Reshaping a nanobody against an HhH-GPD domain protein

A cysteine, the second of a back-to-back pair, lay at the heart of this binding site, among leucines, a glutamine and exposed backbone. The target was an HhH-GPD domain-containing protein from Chloroflexota, possibly just one domain of it, and the binder was a nanobody.

Target sequence: MVDRPAWRGTQTAAIVLLFALGRPAFPVDTHIHRVTRRWGLIAEKTSREQAHIVLEVLIPVCLYYSFHINIIEHGRAVCTARNPQCDRCTVQDLCCYYQLKMGENPQDG

Starting nanobody: QVQLQESGGGLVQAGGSLRLSCAASGSLSSNYPGGWYRQAPGKQREFVAISFRGRARYAGSVKGRFTISRDNAKNTVYLQMNSLEPEDTAVYYCNVADGPDNYWGQGTQVTVSA

The predicted pose of the binder on its target:
């Protein structure tokens, strides 16, 4: 499956190819897996291989390309594996990782 | 505006169990972090457990013994406390965050006797 941002310039072609293989797909790389786990769109124990099944149900097919690109870029720039920049994140309010982390230290005494 | 009412505290022997409830009244959004904190005499308030959108985290000292849960239809957050130890003795507070607003309950006393 497509494994990189080349999807930006080939959205229609990628969708056509996936349809020819039976259905559109939402490929999950390490950034998408981390970010969607942190947000709470997939369970913490959901493997990367299983994540596409869950996300394909949750995300409207017409948005697969834009969500894929935007989540990867978010994972590279903001929601990094180490030291995520949650202060720059625009989706704090829905994010399980952030909300649970803030609850652990509501007032760092 | 939201008001929180804790219940379920009391005196229990070590090894026993209690279930705390925190019922919220008023208008809350459909998804809010809800949690439990505790303060023993002479100590700072400390985190116990928090739940948000079907996930939970626990302080290390209670993991495996305490379980947070919630009933969104009743706007109620629960804390099931098993295998209680004297060190769990504290006033337990419920907290709910709803956007910029933070709400705290009055607290409920839990006392674990040896």
């Amino acid at each position: 499956m497509v494994d990189r941002p080349a999807w930006r310039g080939t959205q229609t072609a990628a969708i056509v190819l996936l349809f020819a293989l039976g259905r559109p797909a939402f490929p999950v790389d390490t950034h998408i897996h981390r970010v969607t786990r942190r947000w709470g769109l997939i369970a913490e124990k959901t493997s990367r291989e299983q994540a596409h099944i869950v996300l394909e149900v949750l995300i409207p097919v017409c948005l697969y390309y834009s969500f894929h690109i935007n989540i990867i870029e978010h994972g590279r720039a903001v929601c990094t594996a180490r030291n995520p920049q949650c202060d720059r994140c625009t989706v704090q309010d829905l994010c399980c990782y952030y909300q649970l982390k803030m609850g652990e230290n509501p007032q760092d005494g | 505006q939201v008001q929180l009412q804790e219940s379920g505290g009391g005196l229990v022997q070590a090894g026993g169990s209690l279930r705390l409830s925190c019922a919220a009244s008023g208008s809350l959004s459909s998804n809010y972090p809800g949690g439990w904190y505790r303060q023993a005499p002479g100590k700072q308030r400390e985190f116990v457990a928090i739940s948000f959108r079907g996930r939970a985290r626990y302080a290390g000292s209670v993991k495996g013994r305490f379980t947070i849960s919630r009933d969104n239809a009743k706007n109620t957050v629960y804390l099931q406390m098993n295998s209680l130890e004297p060190e769990d003795t504290a006033v337990y507070y419920c907290n709910v965050a709803d956007g910029p607003d933070n709400y705290w309950g009055q607290g409920t006393q839990v006392t674990v006797s040896a």

All structures here were computed, and every change in binding reflects how a prediction rated the interface, with nothing measured. Residues are numbered sequentially along each chain, without an antibody numbering scheme.

The nanobody's CDR2 loop covered that cysteine, Cys96, and its neighbors, while framework residues Tyr37 and Phe47 rested on the target around Gly103. Each candidate was built from and compared with the best design so far, called the parent.

I50V/R55G changed CDR2 in two places. Ile50 had packed against the target's Leu100 and Gly103, while Arg55 had touched Cys96, formed a salt bridge with Glu44 and hydrogen-bonded to the backbone of Arg37 and Ile42. The candidate ranked far worse, with no reliable pose. Losing the whole arginine side chain was the likelier cause, though the substitutions were not tested separately.

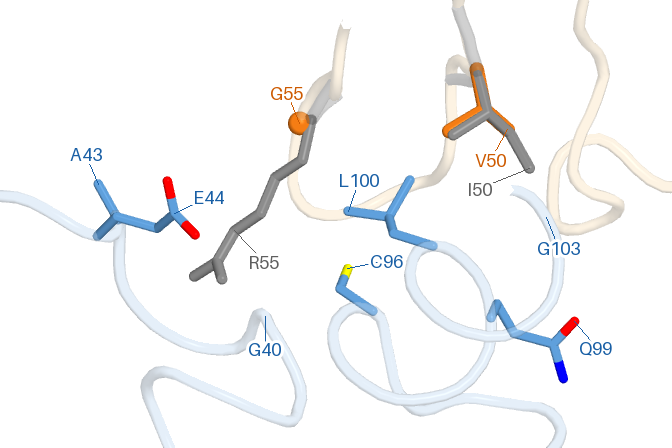
I50V/R55G overlaid on the parent's pose near target Glu44, Cys96 and Leu100, with old side chains gray, new ones orange and target residues blue. Here and below, any dashes link polar atoms that lie close in one sampled model; a bond that most other predictions lack is treated as absent in the text.

P33R replaced a CDR1 proline that had leaned on the target's Gln99. The modelled interface improved, and this became the parent. Arg33 hydrogen-bonded to both the side chain and backbone of Gln99 and reached Met102 and Gly103, while the nanobody's Asn31 picked up the target's Leu94. Arginine's length and hydrogen-bond donors, which proline lacks, probably explained the gain.

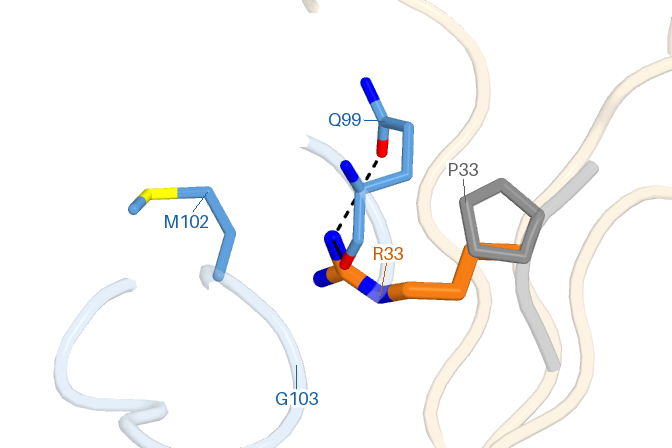
P33R beside target Gln99, Met102 and Gly103.

R57N shortened a CDR2 arginine that, in this parent, paired with the target's Glu44 and lay against Leu100. The substitution was expected to reduce affinity sharply. No dependable pose emerged, plausibly because asparagine had neither the charge nor the reach for that salt bridge.

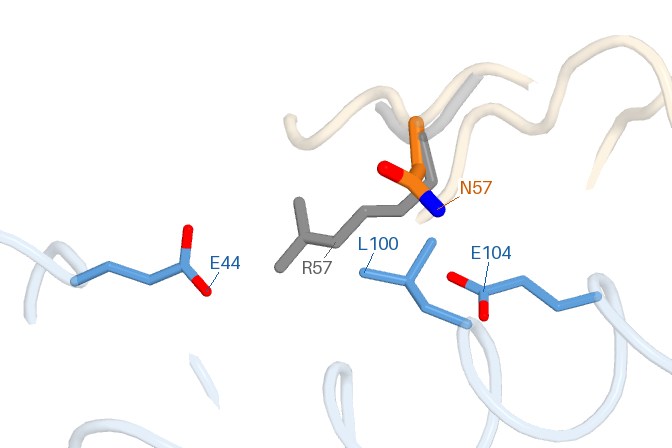
R57N overlaid on the parent's pose near target Glu44, Leu100 and Glu104.

F52L/R55Y exchanged the CDR2 phenylalanine that covered the target's Leu94, Cys95, Cys96, Gln99 and Leu100, along with the arginine bridging to Glu44. The modelled interface deteriorated badly. Leu52 retained only Cys96 and Leu100. Tyr55 still hydrogen-bonded to the Ile42 backbone but gave up the Arg37 bond and the salt bridge, and the CDR1 grip on Leu94 and Gln99 loosened. Less coverage and lost charge may both have contributed.

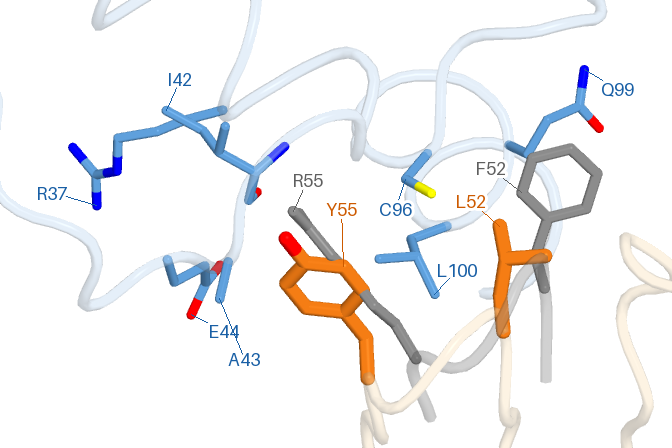
F52L/R55Y among target Arg37, Ile42, Glu44, Cys96 and Leu100.

R53K altered the CDR2 arginine that touched the target's Cys96 and hydrogen-bonded to the backbone of Trp39 and Leu94. It ranked far worse, and the nanobody could not be placed with confidence. Lysine kept the charge, so what mattered was probably arginine's broad guanidinium group, which can span separate backbone carbonyls.

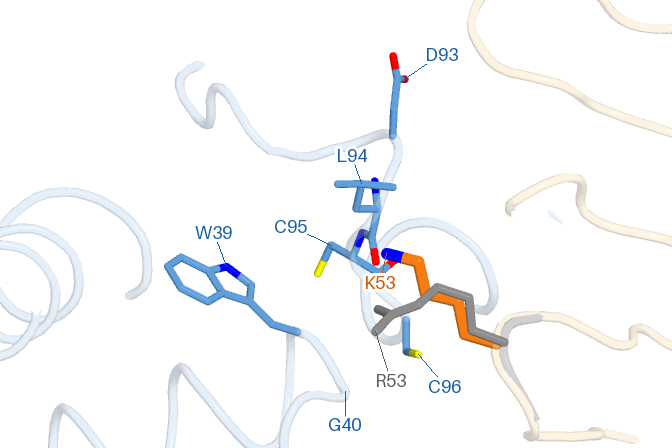
R53K overlaid on the parent's pose near target Trp39, Leu94 and Cys96.

F52H put histidine in place of the ring lying across the target's stretch from Leu94 to Leu100. A large drop in predicted affinity followed, with no trustworthy pose. Histidine is aromatic too, but it is smaller and more polar, and likely suited the leucines and cysteines poorly.

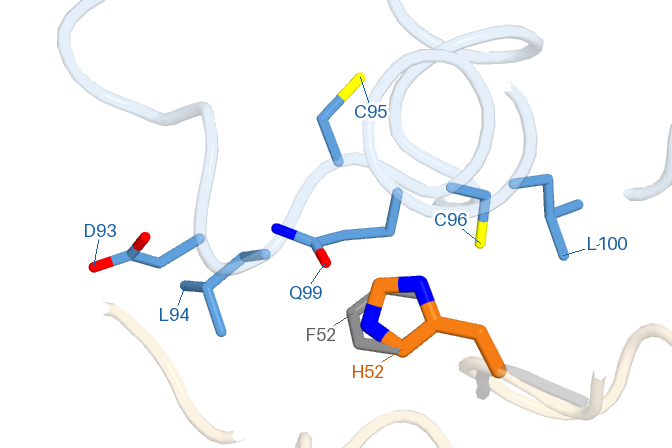
F52H overlaid on the parent's pose near target Leu94, Cys96 and Leu100.

R33F/G99Y introduced aromatic rings in CDR1 and CDR3. Arg33 had hydrogen-bonded to the target's Gln99, and the nanobody's own Gly99 had only grazed the target's Asp93. This candidate ranked far below the parent and had no settled pose. Phenylalanine could not supply arginine's hydrogen bonds, and tyrosine may have been too much for a glycine's place, but their effects could not be separated.

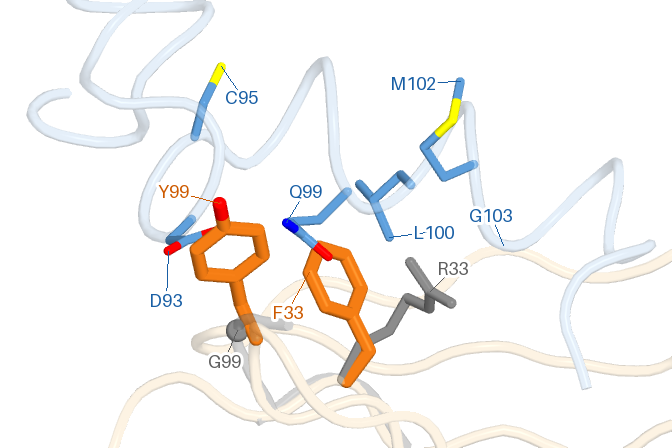
R33F/G99Y overlaid on the parent's pose near target Asp93, Gln99 and Met102.

R33Y/N102D changed the same arginine, with its hold on the target's Gln99, Met102 and Gly103, plus a CDR3 asparagine that brushed the target's Gly109. The modelled interface deteriorated severely. The nanobody adopted a different pose, with Tyr33 on the target's Val54 and Leu58, and Asp102 on Ala43. Losing the Gln99 anchor may have released it, though the added negative charge could share the blame.

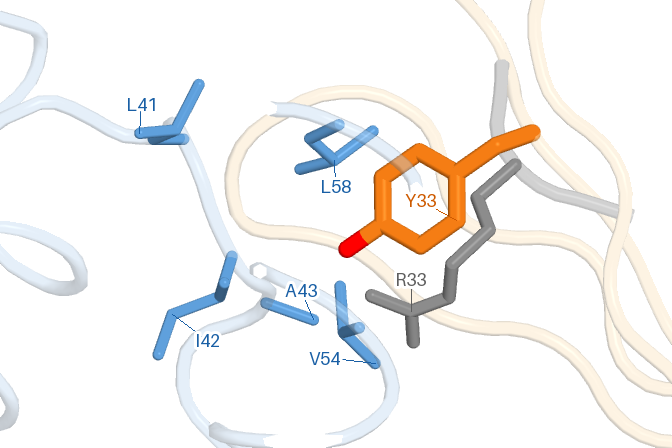
R33Y near target Ala43, Val54 and Leu58, with the parent laid onto the new pose.

I50W/R53P replaced the isoleucine on the target's Leu100 and Gly103 and the arginine bonded to the Trp39 and Leu94 backbone. The pair was expected to reduce affinity greatly, and no convincing pose was found. Proline could not make those bonds and would constrain the loop, while tryptophan may have crowded the target's helix.

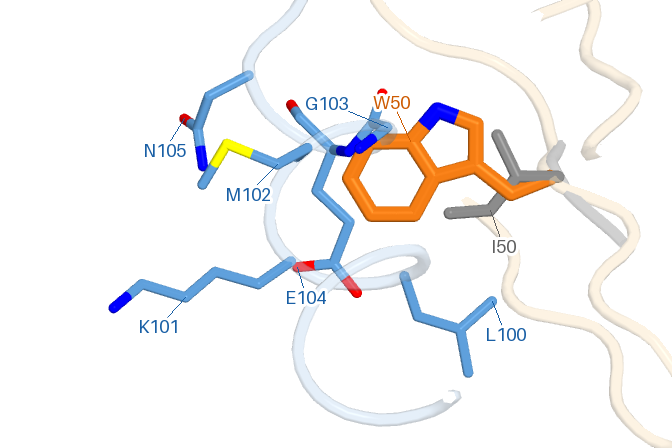
I50W overlaid on the parent's pose near target Leu100, Gly103 and Glu104.

F52T swapped the ring over the target's Cys96 and flanking leucines for threonine. It ranked much worse, leaving the pose uncertain. A short, polar side chain presumably left most of that patch uncovered.

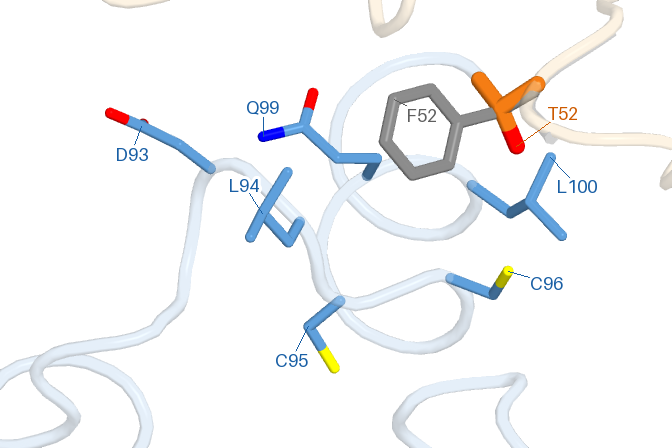
F52T overlaid on the parent's pose near target Leu94, Cys96 and Leu100.

F52L/R53V changed adjacent residues that had both touched the target's Leu94 and Cys96, with Arg53 also bonding to Trp39. The modelled interface deteriorated steeply and yielded no reliable pose. Both replacements were hydrophobic, but leucine lacked the ring's breadth and valine had no side-chain donors, so either could have been responsible.

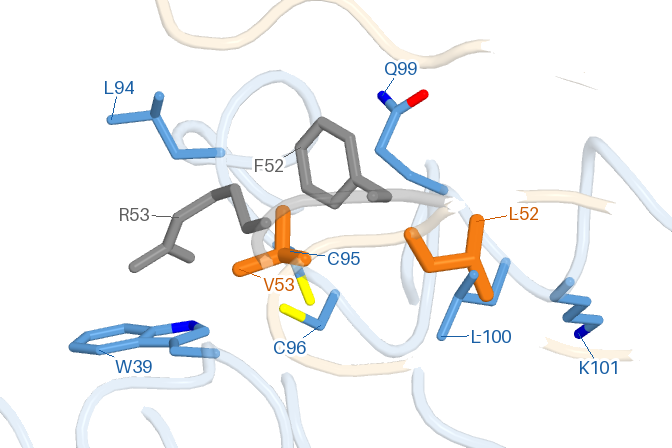
F52L/R53V overlaid on the parent's pose near target Trp39, Leu94 and Cys96.

N31L replaced the CDR1 asparagine resting on the target's Leu94. The ranking was essentially unchanged, so the parent stayed. Leu31 touched the same residue. Elsewhere, framework Arg45 gained a salt bridge to the target's Asp108, Arg57 switched from Glu44 to Glu104, and Phe52 and Arg55 slipped off Leu100. These shifts may have cancelled out, and a greasier partner for Leu94 brought no evident benefit.

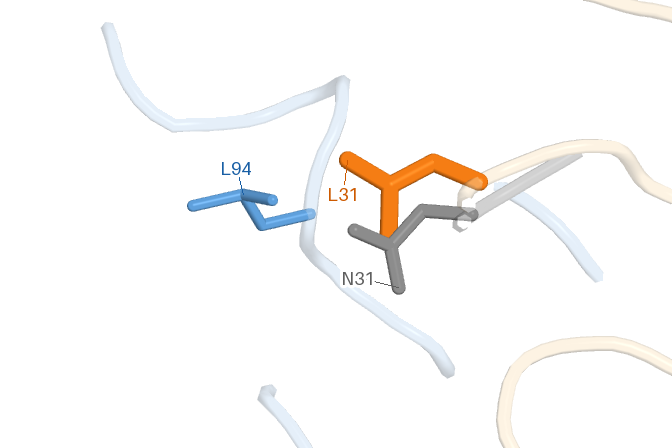
N31L beside target Leu94.

R55T isolated the arginine that engaged the target's Arg37, Ile42, Glu44, Cys96 and Leu100. On its own, it ranked far worse. The pose shifted and Thr55 only skimmed Cys96 and Leu100, while Phe52 lost Leu100 and Arg57 lost its Glu44 salt bridge. Arg55 thus seemed to hold its neighbors in position as well as making bonds of its own.

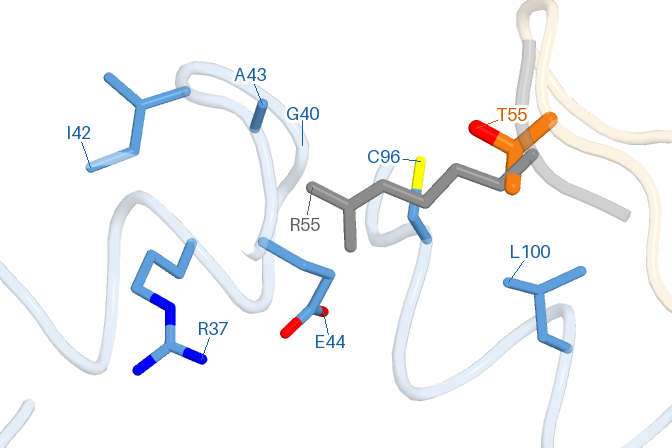
R55T near target Arg37, Ile42, Glu44 and Cys96.

G99N added a side chain to the CDR3 glycine that had scarcely met the target's Asp93. Predicted affinity fell heavily, and no firm pose remained. So faint a contact did not explain this, but the loop may have needed glycine's small size or backbone freedom.

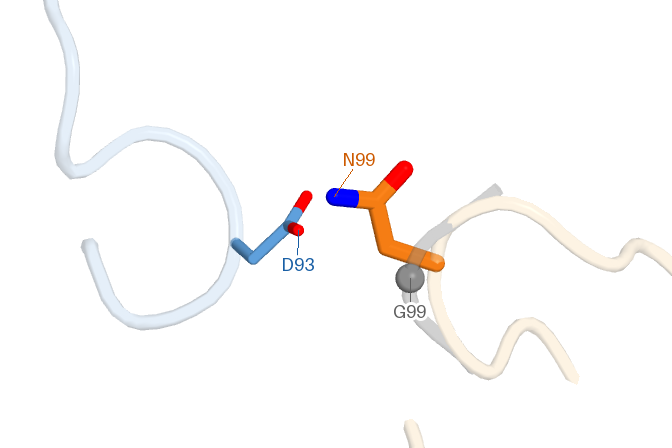
G99N overlaid on the parent's pose near target Asp93.

N31D/R57V made the asparagine on the target's Leu94 acidic and removed the arginine on Glu44 and Leu100. The candidate ranked far worse and lacked a credible pose. As with R57N, the lost salt bridge was a likely cause, although Asp31 may have added to the cost.

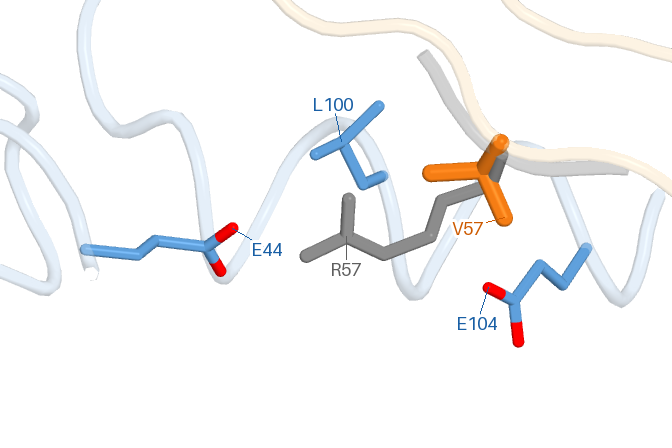
R57V overlaid on the parent's pose near target Glu44, Leu100 and Glu104.

I50V/S51G trimmed the isoleucine on the target's Leu100 and Gly103 and a neighboring serine with no consistent target contact. The modelled interface improved, and the pair was carried forward. Val50 kept both contacts and Gly51 lightly touched Leu100, while framework Phe47 gained Gly103 and Arg45 paired with Asp108. Smaller residues may have let the nanobody settle closer, though neither could be credited alone. The result also pointed to R55G as the trouble in I50V/R55G.

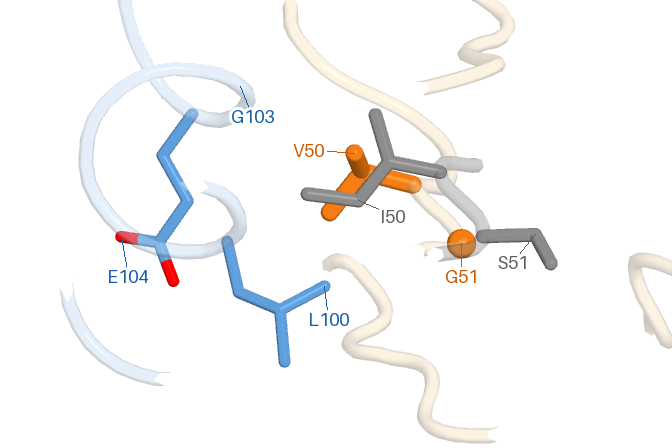
I50V/S51G beside target Leu100, Gly103 and Glu104.

R33P restored the original proline in this new parent, where Arg33 still bonded to the target's Gln99 and reached Met102 and Gly103. The reversion ranked worse. Pro33 merely packed against Gln99, supporting the idea that arginine's hydrogen bonds and reach were useful in both backgrounds.

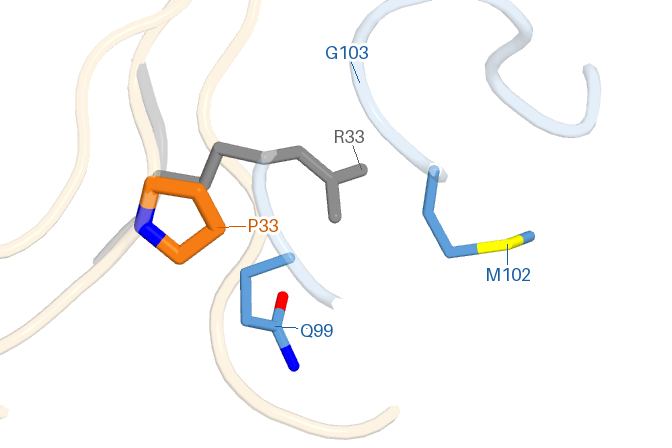
R33P beside target Gln99, Met102 and Gly103.

The best design overall carried P33R/I50V/S51G. It ranked far better than the starting nanobody, though its predicted interface was only moderately confident.

Final nanobody: QVQLQESGGGLVQAGGSLRLSCAASGSLSSNYRGGWYRQAPGKQREFVAVGFRGRARYAGSVKGRFTISRDNAKNTVYLQMNSLEPEDTAVYYCNVADGPDNYWGQGTQVTVSA

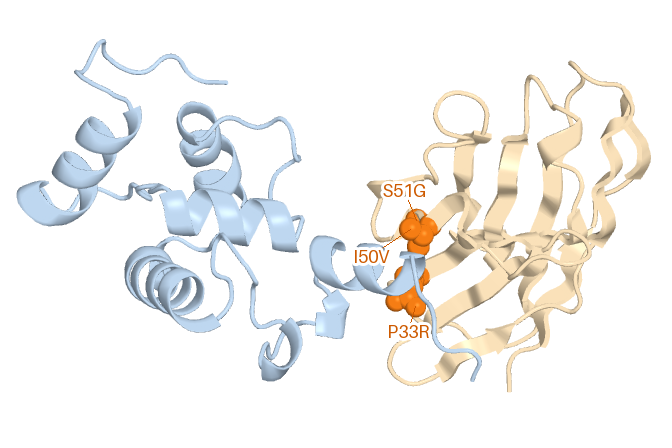
The final complex, with the target pale blue, the nanobody pale orange and the side chains changed by P33R/I50V/S51G as orange spheres.

For this target, the predictions favored a broad hydrophobic ring surrounded by arginines. Phe52 covered the patch around the target's Cys96, Arg53 bonded to the Trp39 and Leu94 backbone, and Arg55 held the Arg37 and Ile42 backbone along with Glu44. Arg57 found a glutamate, Glu104 in the final model, and Arg33 gripped Gln99. The small Val50 and Gly51 were favored together beside the target's Leu100, and position 31 accepted asparagine or leucine. Around this core, the nanobody's Tyr37, Phe47, Arg45, Asn102 and Trp104 met the target from Gly103 to Asp108, though most went untested.

The predictions argued against smaller or more polar residues at nanobody position 52, against adding a side chain to its Gly99, and against replacing the arginines at 33, 53, 55 and 57. At position 53, even keeping the positive charge with lysine was not enough.